# Tuning a minibinder against a putative restriction endonuclease domain

The surface this binder covers has two parts. One is a set of beta strands and adjoining loops, offering backbone hydrogen bonds and a hydrophobic patch around a tryptophan. The other is a polar helical stretch rich in arginine. Both belong to a putative restriction endonuclease domain-containing protein from Thermomonosporaceae.

Target sequence: MLLSFTERHGPWTVDELHRLPDDELNRYEIDDGVLIVSPRPSSPHQAALLELAVLLRGPARAAGLEVLPEVEVVTDRRDDWLKVPDIAVVAWDAFDSEPQEYQAADVALVAEISGSRQSRNRDFGEKLDAYAEAGIEHYWVLELVPVPKLTVFELVDGTYKQIAASGELIKLGRPFPVEIDPGRLTRPRRD

The starting minibinder, 65 residues long: MSKDDLMIIREYNEDGELERIIIIPPLQYRQEDGTYRPATPEEIRAARERMKENLKDYPNLRLDD

This is the structural model for those sequences.
């Protein structure tokens, strides 16, 4: 008697995604074969992204890394996985090859900026697990609401360990020496 | 294959704004030889009804018709 699994959803693949027409208004990701279409982030999200990227750029370059917004990240282990993190910090050798997408093995740090409860739940849940599985050493989540707070994860034996979580100044030695004051990454509301 | 064969779920945030669109890949059934066949129209309708029932507890998720 043969036992078989009878149904599945056939995965979306990276190749299929790249065959879609270009859409500069939306961001496309593949979560375990499921296609995710995200609208443009809000202006506060974009502003926080810029401030964090600018803060990281000098220290990253001193360590042979490049800070990039919204680049595609894939793994060589599966064709149904593609992420577009808000910030990726990549090896200079990979950057110099001018790739269409970056291999997770060439990414030292991913940062996600969280502006809603739904995005927060994903950034601390399924995305945390996904980036750990991809082997990315450093994962940061910047929450914007109710007040700015940065949580820093480092990969240890295949799982992320929380190194810091603070709305106050954080001093890190890895992935490179850097100090982050989350309150300086956003502007207080005028009203 | 038409758009009607895909399950498309819209997710909304607490402010009622679109958070993301989730496009479920086509439903398939594994055969005895290890290959997969596409779902029939009846199987697709049944899967859509199950999804509607599953989503009742998640008011921020809406299945496209």

The binder's second strand pairs with target L35 and V37, and its third with target T6 and R8. The loop between them lies against target H9 through W12, while binder E11, E19 and R20 meet the helix at target R122 and E126.

All structures and binding effects here come from computer models, not from measurements. Each variant is made from the best design so far, called the reference, and compared with it.

## 1. I21F

With I21F, the binder is predicted to hold the target about as firmly as before. Position 21, in the binder's second strand, makes a backbone hydrogen bond with target V37. Phenylalanine keeps that bond and rests its ring against V37, and binder R20 gains contact with target S38. The added contact brings no clear benefit, so the starting design remains the reference.

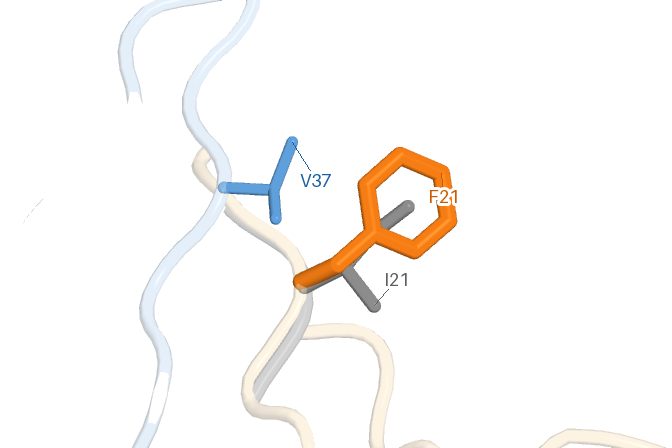
I21F beside target V37, with the old side chain in gray, the new one in orange and the target in blue. Throughout, dashed lines are the polar contacts of just the one model drawn; the text follows the consensus of the predictions, so the two can differ.

## 2. I24V

Predicted binding suffers with I24V. Binder I24, also in the second strand, lies against target H9. Valine is one carbon smaller, loses that contact and only grazes target W12. It probably lacks the reach to fill this spot, and isoleucine stays.

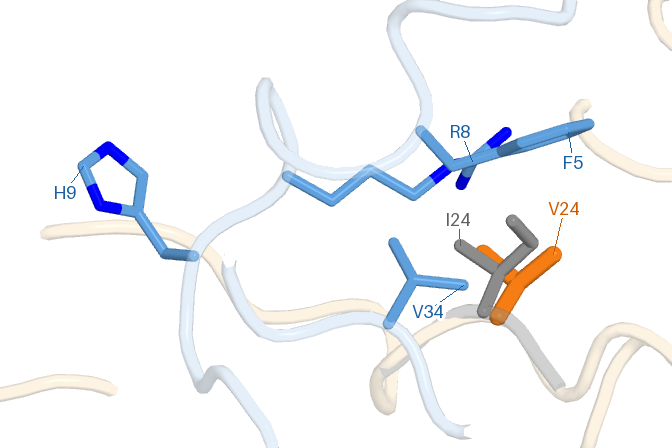
I24V among target F5, R8, H9 and V34.

## 3. E14P

In the model, E14P looks like a worse binder than the reference. Binder E14 sits in a loop, just brushing target R117 and Q118. Proline keeps only a faint contact with Q118, and farther away binder Y29 loses its hydrogen bond to target E7. Removing a negative charge near an arginine may be the cost, or proline may constrain the loop awkwardly. The substitution is dropped.

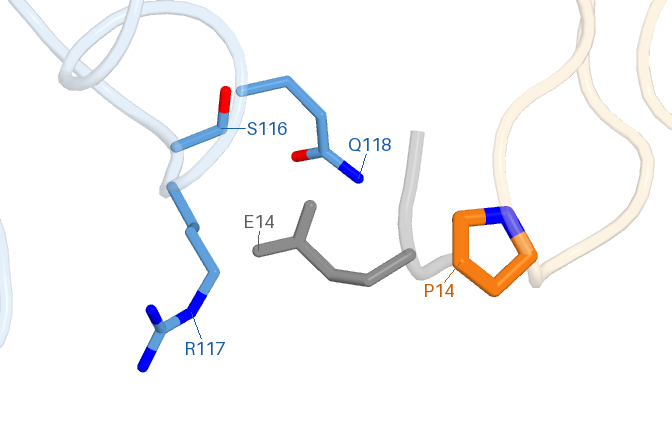
E14P near target S116, R117 and Q118.

## 4. I21T

Placed in the reference, I21T seems favorable to predicted binding. Threonine makes the same backbone hydrogen bond with target V37 as isoleucine, so the contacts do not explain the gain. Both residues are beta-branched, which suits a strand, and the smaller, more polar one may be more comfortable where the side chain has little packing to do. I21T becomes the new reference.

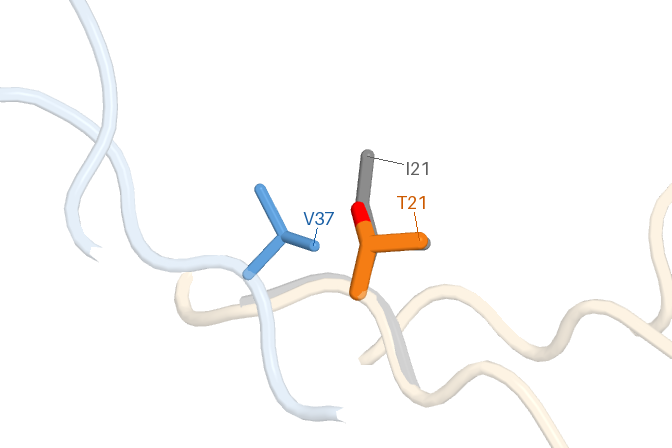
I21T next to target V37.

## 5. R20M

The R20M variant is a weaker predicted binder than the reference. Binder R20, in the second strand, leans on target I36 and R122 and forms a salt bridge with target E126. It also puts a positive charge close to that of R122.

Methionine keeps the packing and removes the like-charge pairing, but gives up the salt bridge. Binder E19 also loses its packing against R122 and a hydrogen bond to the backbone of target S119. The bridge to E126 appears to be worth more than any repulsion costs, and R20 is retained.

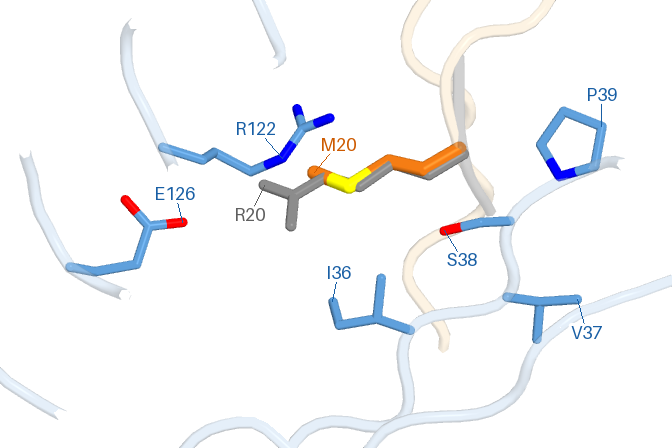
R20M with target I36 through P39, R122 and E126.

## 6. E14D/Y36W

With E14D/Y36W, the binder is expected to grip the target more firmly. In the current reference, binder E14 hydrogen bonds to target Q118. The shorter aspartate keeps that bond and adds a salt bridge with target R117. In the binder's fourth strand, Y36 contacts target R8, whereas the broader tryptophan ring spreads across T6, E7 and R8.

Either change could plausibly help, but they arrive together, so neither can be given the credit. Both are carried into the new reference.

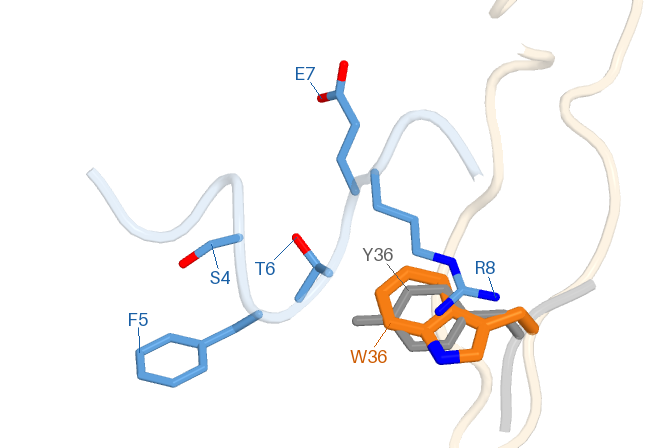
Y36W alongside target S4 through R8.

## 7. N60H

Computed binding is essentially unaffected by N60H. Binder N60 is a loop residue at the fringe of target R117 and Q118, and histidine reaches R117 with a hydrogen bond. A bond at the edge of an interface competes with water, which may be why it adds so little. The reference keeps N60.

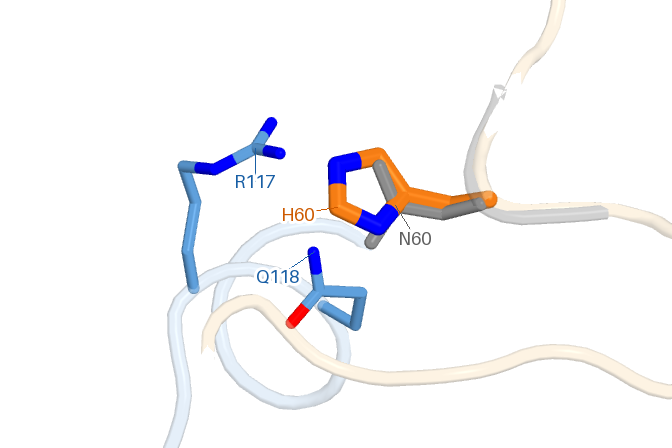
N60H near target R117 and Q118.

## 8. Q28E

The modelled Q28E variant looks neither better nor worse than the reference. Binder Q28, in the third strand, pairs with the backbone of target R8, and also packs against that residue and hydrogen bonds to it. Glutamate preserves the pairing and packing while turning the side-chain bond into a salt bridge. This seems an even trade of polar interactions, and Q28 stays.

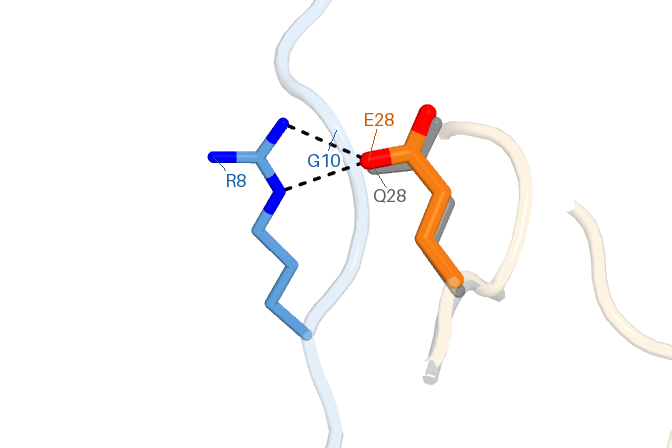
Q28E with target R8 and G10.

## 9. D14Y

Introducing D14Y into the reference appears unfavorable to predicted binding. Tyrosine lies against target Q118, but forfeits aspartate's hydrogen bond to it and the salt bridge with target R117. Binder E11 also loses contact with Q118, and binder E19 its bond to the target S119 backbone. Together with E14P, this suggests that the loop does best with an acidic residue facing R117. D14 is kept.

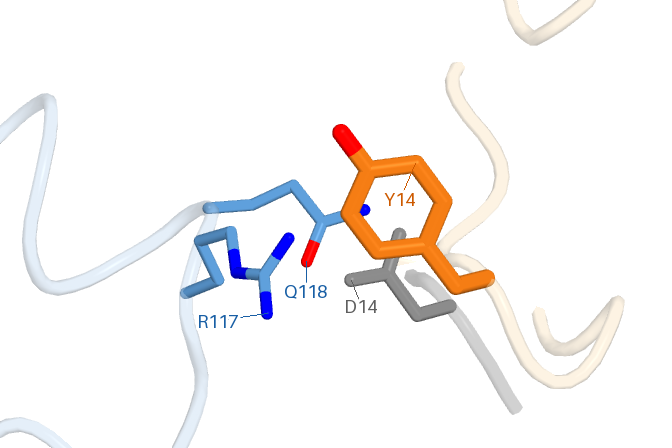
D14Y beside target R117 and Q118.

## 10. I24L

The I24L variant is much the same as the reference in computed binding. Leucine keeps isoleucine's contact with target H9 and extends to target M1 and V34, while binder P25 loses contact with target G33. Given the result with valine, reaching H9 may matter more than how the side chain branches. The reference is unchanged.

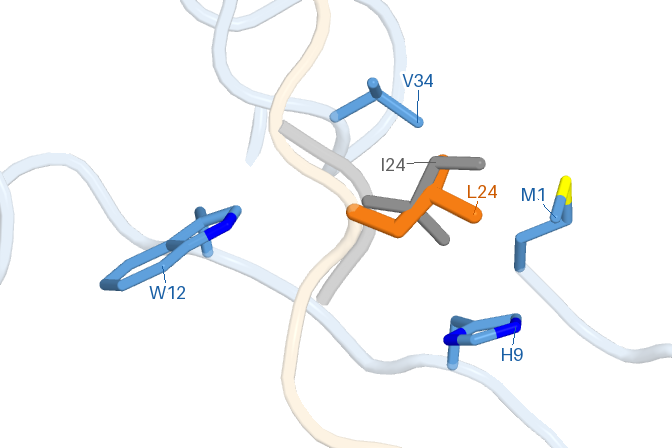
I24L among target M1, H9, W12 and V34.

## 11. M7L

With M7L, the modelled binder holds the target about as firmly as the reference does. Methionine and leucine alike only skim target H9 from the binder's first strand. A conservative swap with so little contact probably leaves the interface as it is, and M7L is not carried forward.

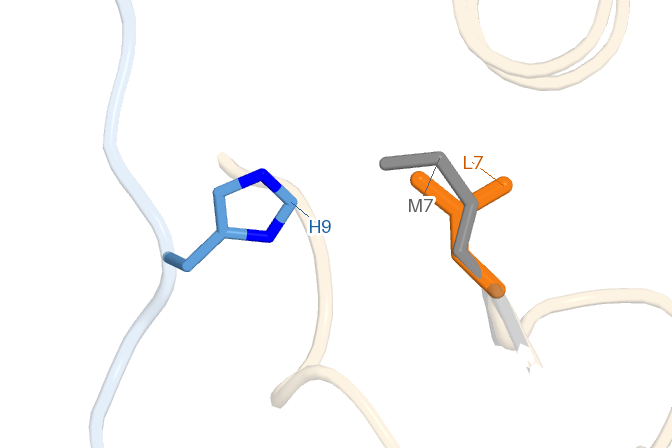
M7L near target H9.

## 12. E19Y

As for E19Y, predicted binding hardly moves. Binder E19, in the second strand, hydrogen bonds to target S116 and the S119 backbone, lies against Q118 and R122, and forms a salt bridge with R122. Tyrosine replaces this network with packing along Q118, S119 and R122, and binder E11 loses its own bridge to R122.

Meanwhile, binder N13 gains packing and a hydrogen bond with target S116, and the backbone of binder D14 bonds to target Q118. These gains may offset the losses. E19 remains.

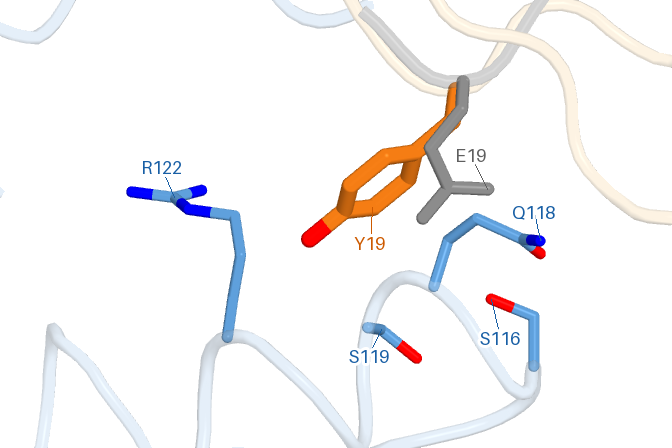
E19Y with target S116, Q118, S119 and R122.

## 13. I23K

By prediction, I23K looks like a far worse binder than the reference. Binder I23, in the second strand, nestles against target W12 and L35, and its backbone hydrogen bonds to both. Lysine keeps the L35 contacts and touches target V37, but loses W12.

The losses spread: binder P25 gives up its backbone bond to target H9, and binder E19 its bond to target S119 and packing with R122. The likely cause is a charge placed in a hydrophobic patch, where it is poorly solvated and has no partner. I23 stays.

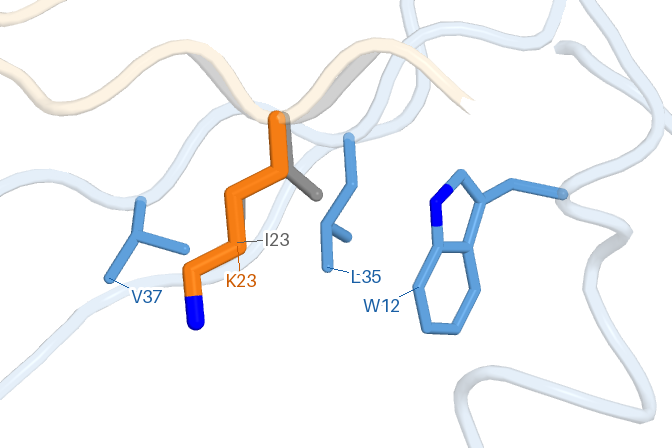
I23K among target W12, L35 and V37.

## 14. P25N

P25N seems to favor binding in the model. Binder P25, in the loop after the second strand, touches target H9 through W12, G33 and V34, and its backbone bonds to H9. Asparagine keeps that bond and narrows the packing to G10 and W12, but adds a hydrogen bond to the G10 backbone.

Nearby, binder I24 gains contact with target V34, and binder Q28 with G10. Binder E19 loses its bond to target S119, and binder R50 its salt bridge to target E7. The new hydrogen bond, perhaps with a loop freer to settle, may outweigh these losses. P25N joins the reference.

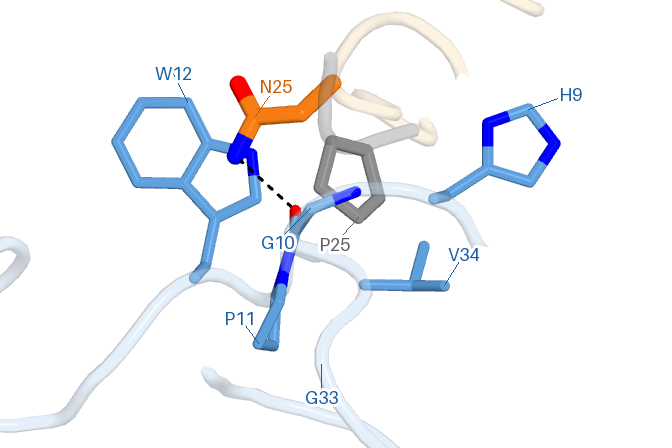
P25N with target H9 through W12, G33 and V34.

## 15. L27V

The L27V variant is about equal to the reference in predicted binding. Binder L27, in the third strand, sits against target L3 and H9, while valine makes only glancing contact with E7, R8 and H9. Target G10 loses its backbone bond with binder P26 and its contact with binder Q28. However, binder E19 and R50 regain their links to target S119 and E7, which may compensate. L27 is retained.

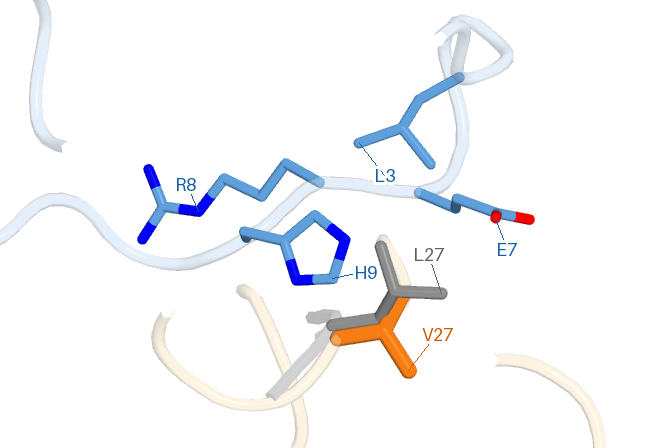
L27V near target L3, E7, R8 and H9.

## The resulting design

The best design overall is I21T/E14D/Y36W/P25N, which is predicted to bind far better than the starting design and has a confidently modelled interface.

Its sequence: MSKDDLMIIREYNDDGELERTIIINPLQYRQEDGTWRPATPEEIRAARERMKENLKDYPNLRLDD

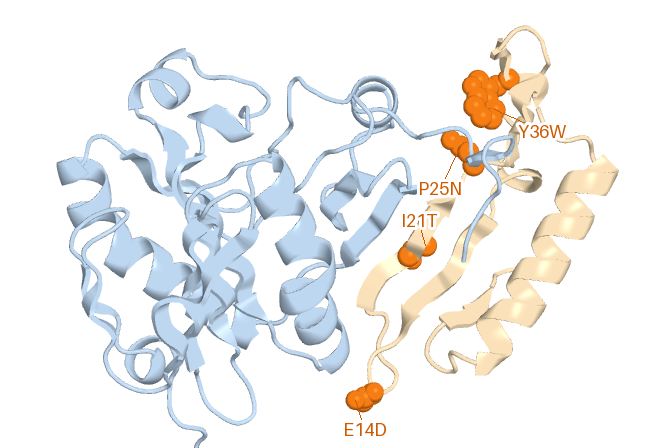
The whole complex, with the target in pale blue, the binder in pale orange and the side chains of E14D, I21T, P25N and Y36W as orange spheres.

## What this target wants

The predictions favor a binder whose second and third strands pair with the target backbone, supported by hydrophobic side chains. Binder I23 against target W12 and L35 appears especially important, and position 24 does best with isoleucine or leucine, large enough to reach target H9. At position 25, they prefer an asparagine that bonds to target G10 over proline, and at 21, threonine over isoleucine or phenylalanine.

Along the target helix, they favor complementary charges: an acidic residue at binder position 14 facing R117, and arginine at 20 facing E126. Tryptophan at binder position 36 also belongs to the best design, though its benefit cannot be separated from that of D14. Positions 7, 19, 27, 28 and 60 tolerate the substitutions tried without clear gain.

The predictions argue against proline or tyrosine at 14, methionine at 20, a shortened side chain at 24 and, above all, a charged lysine at 23.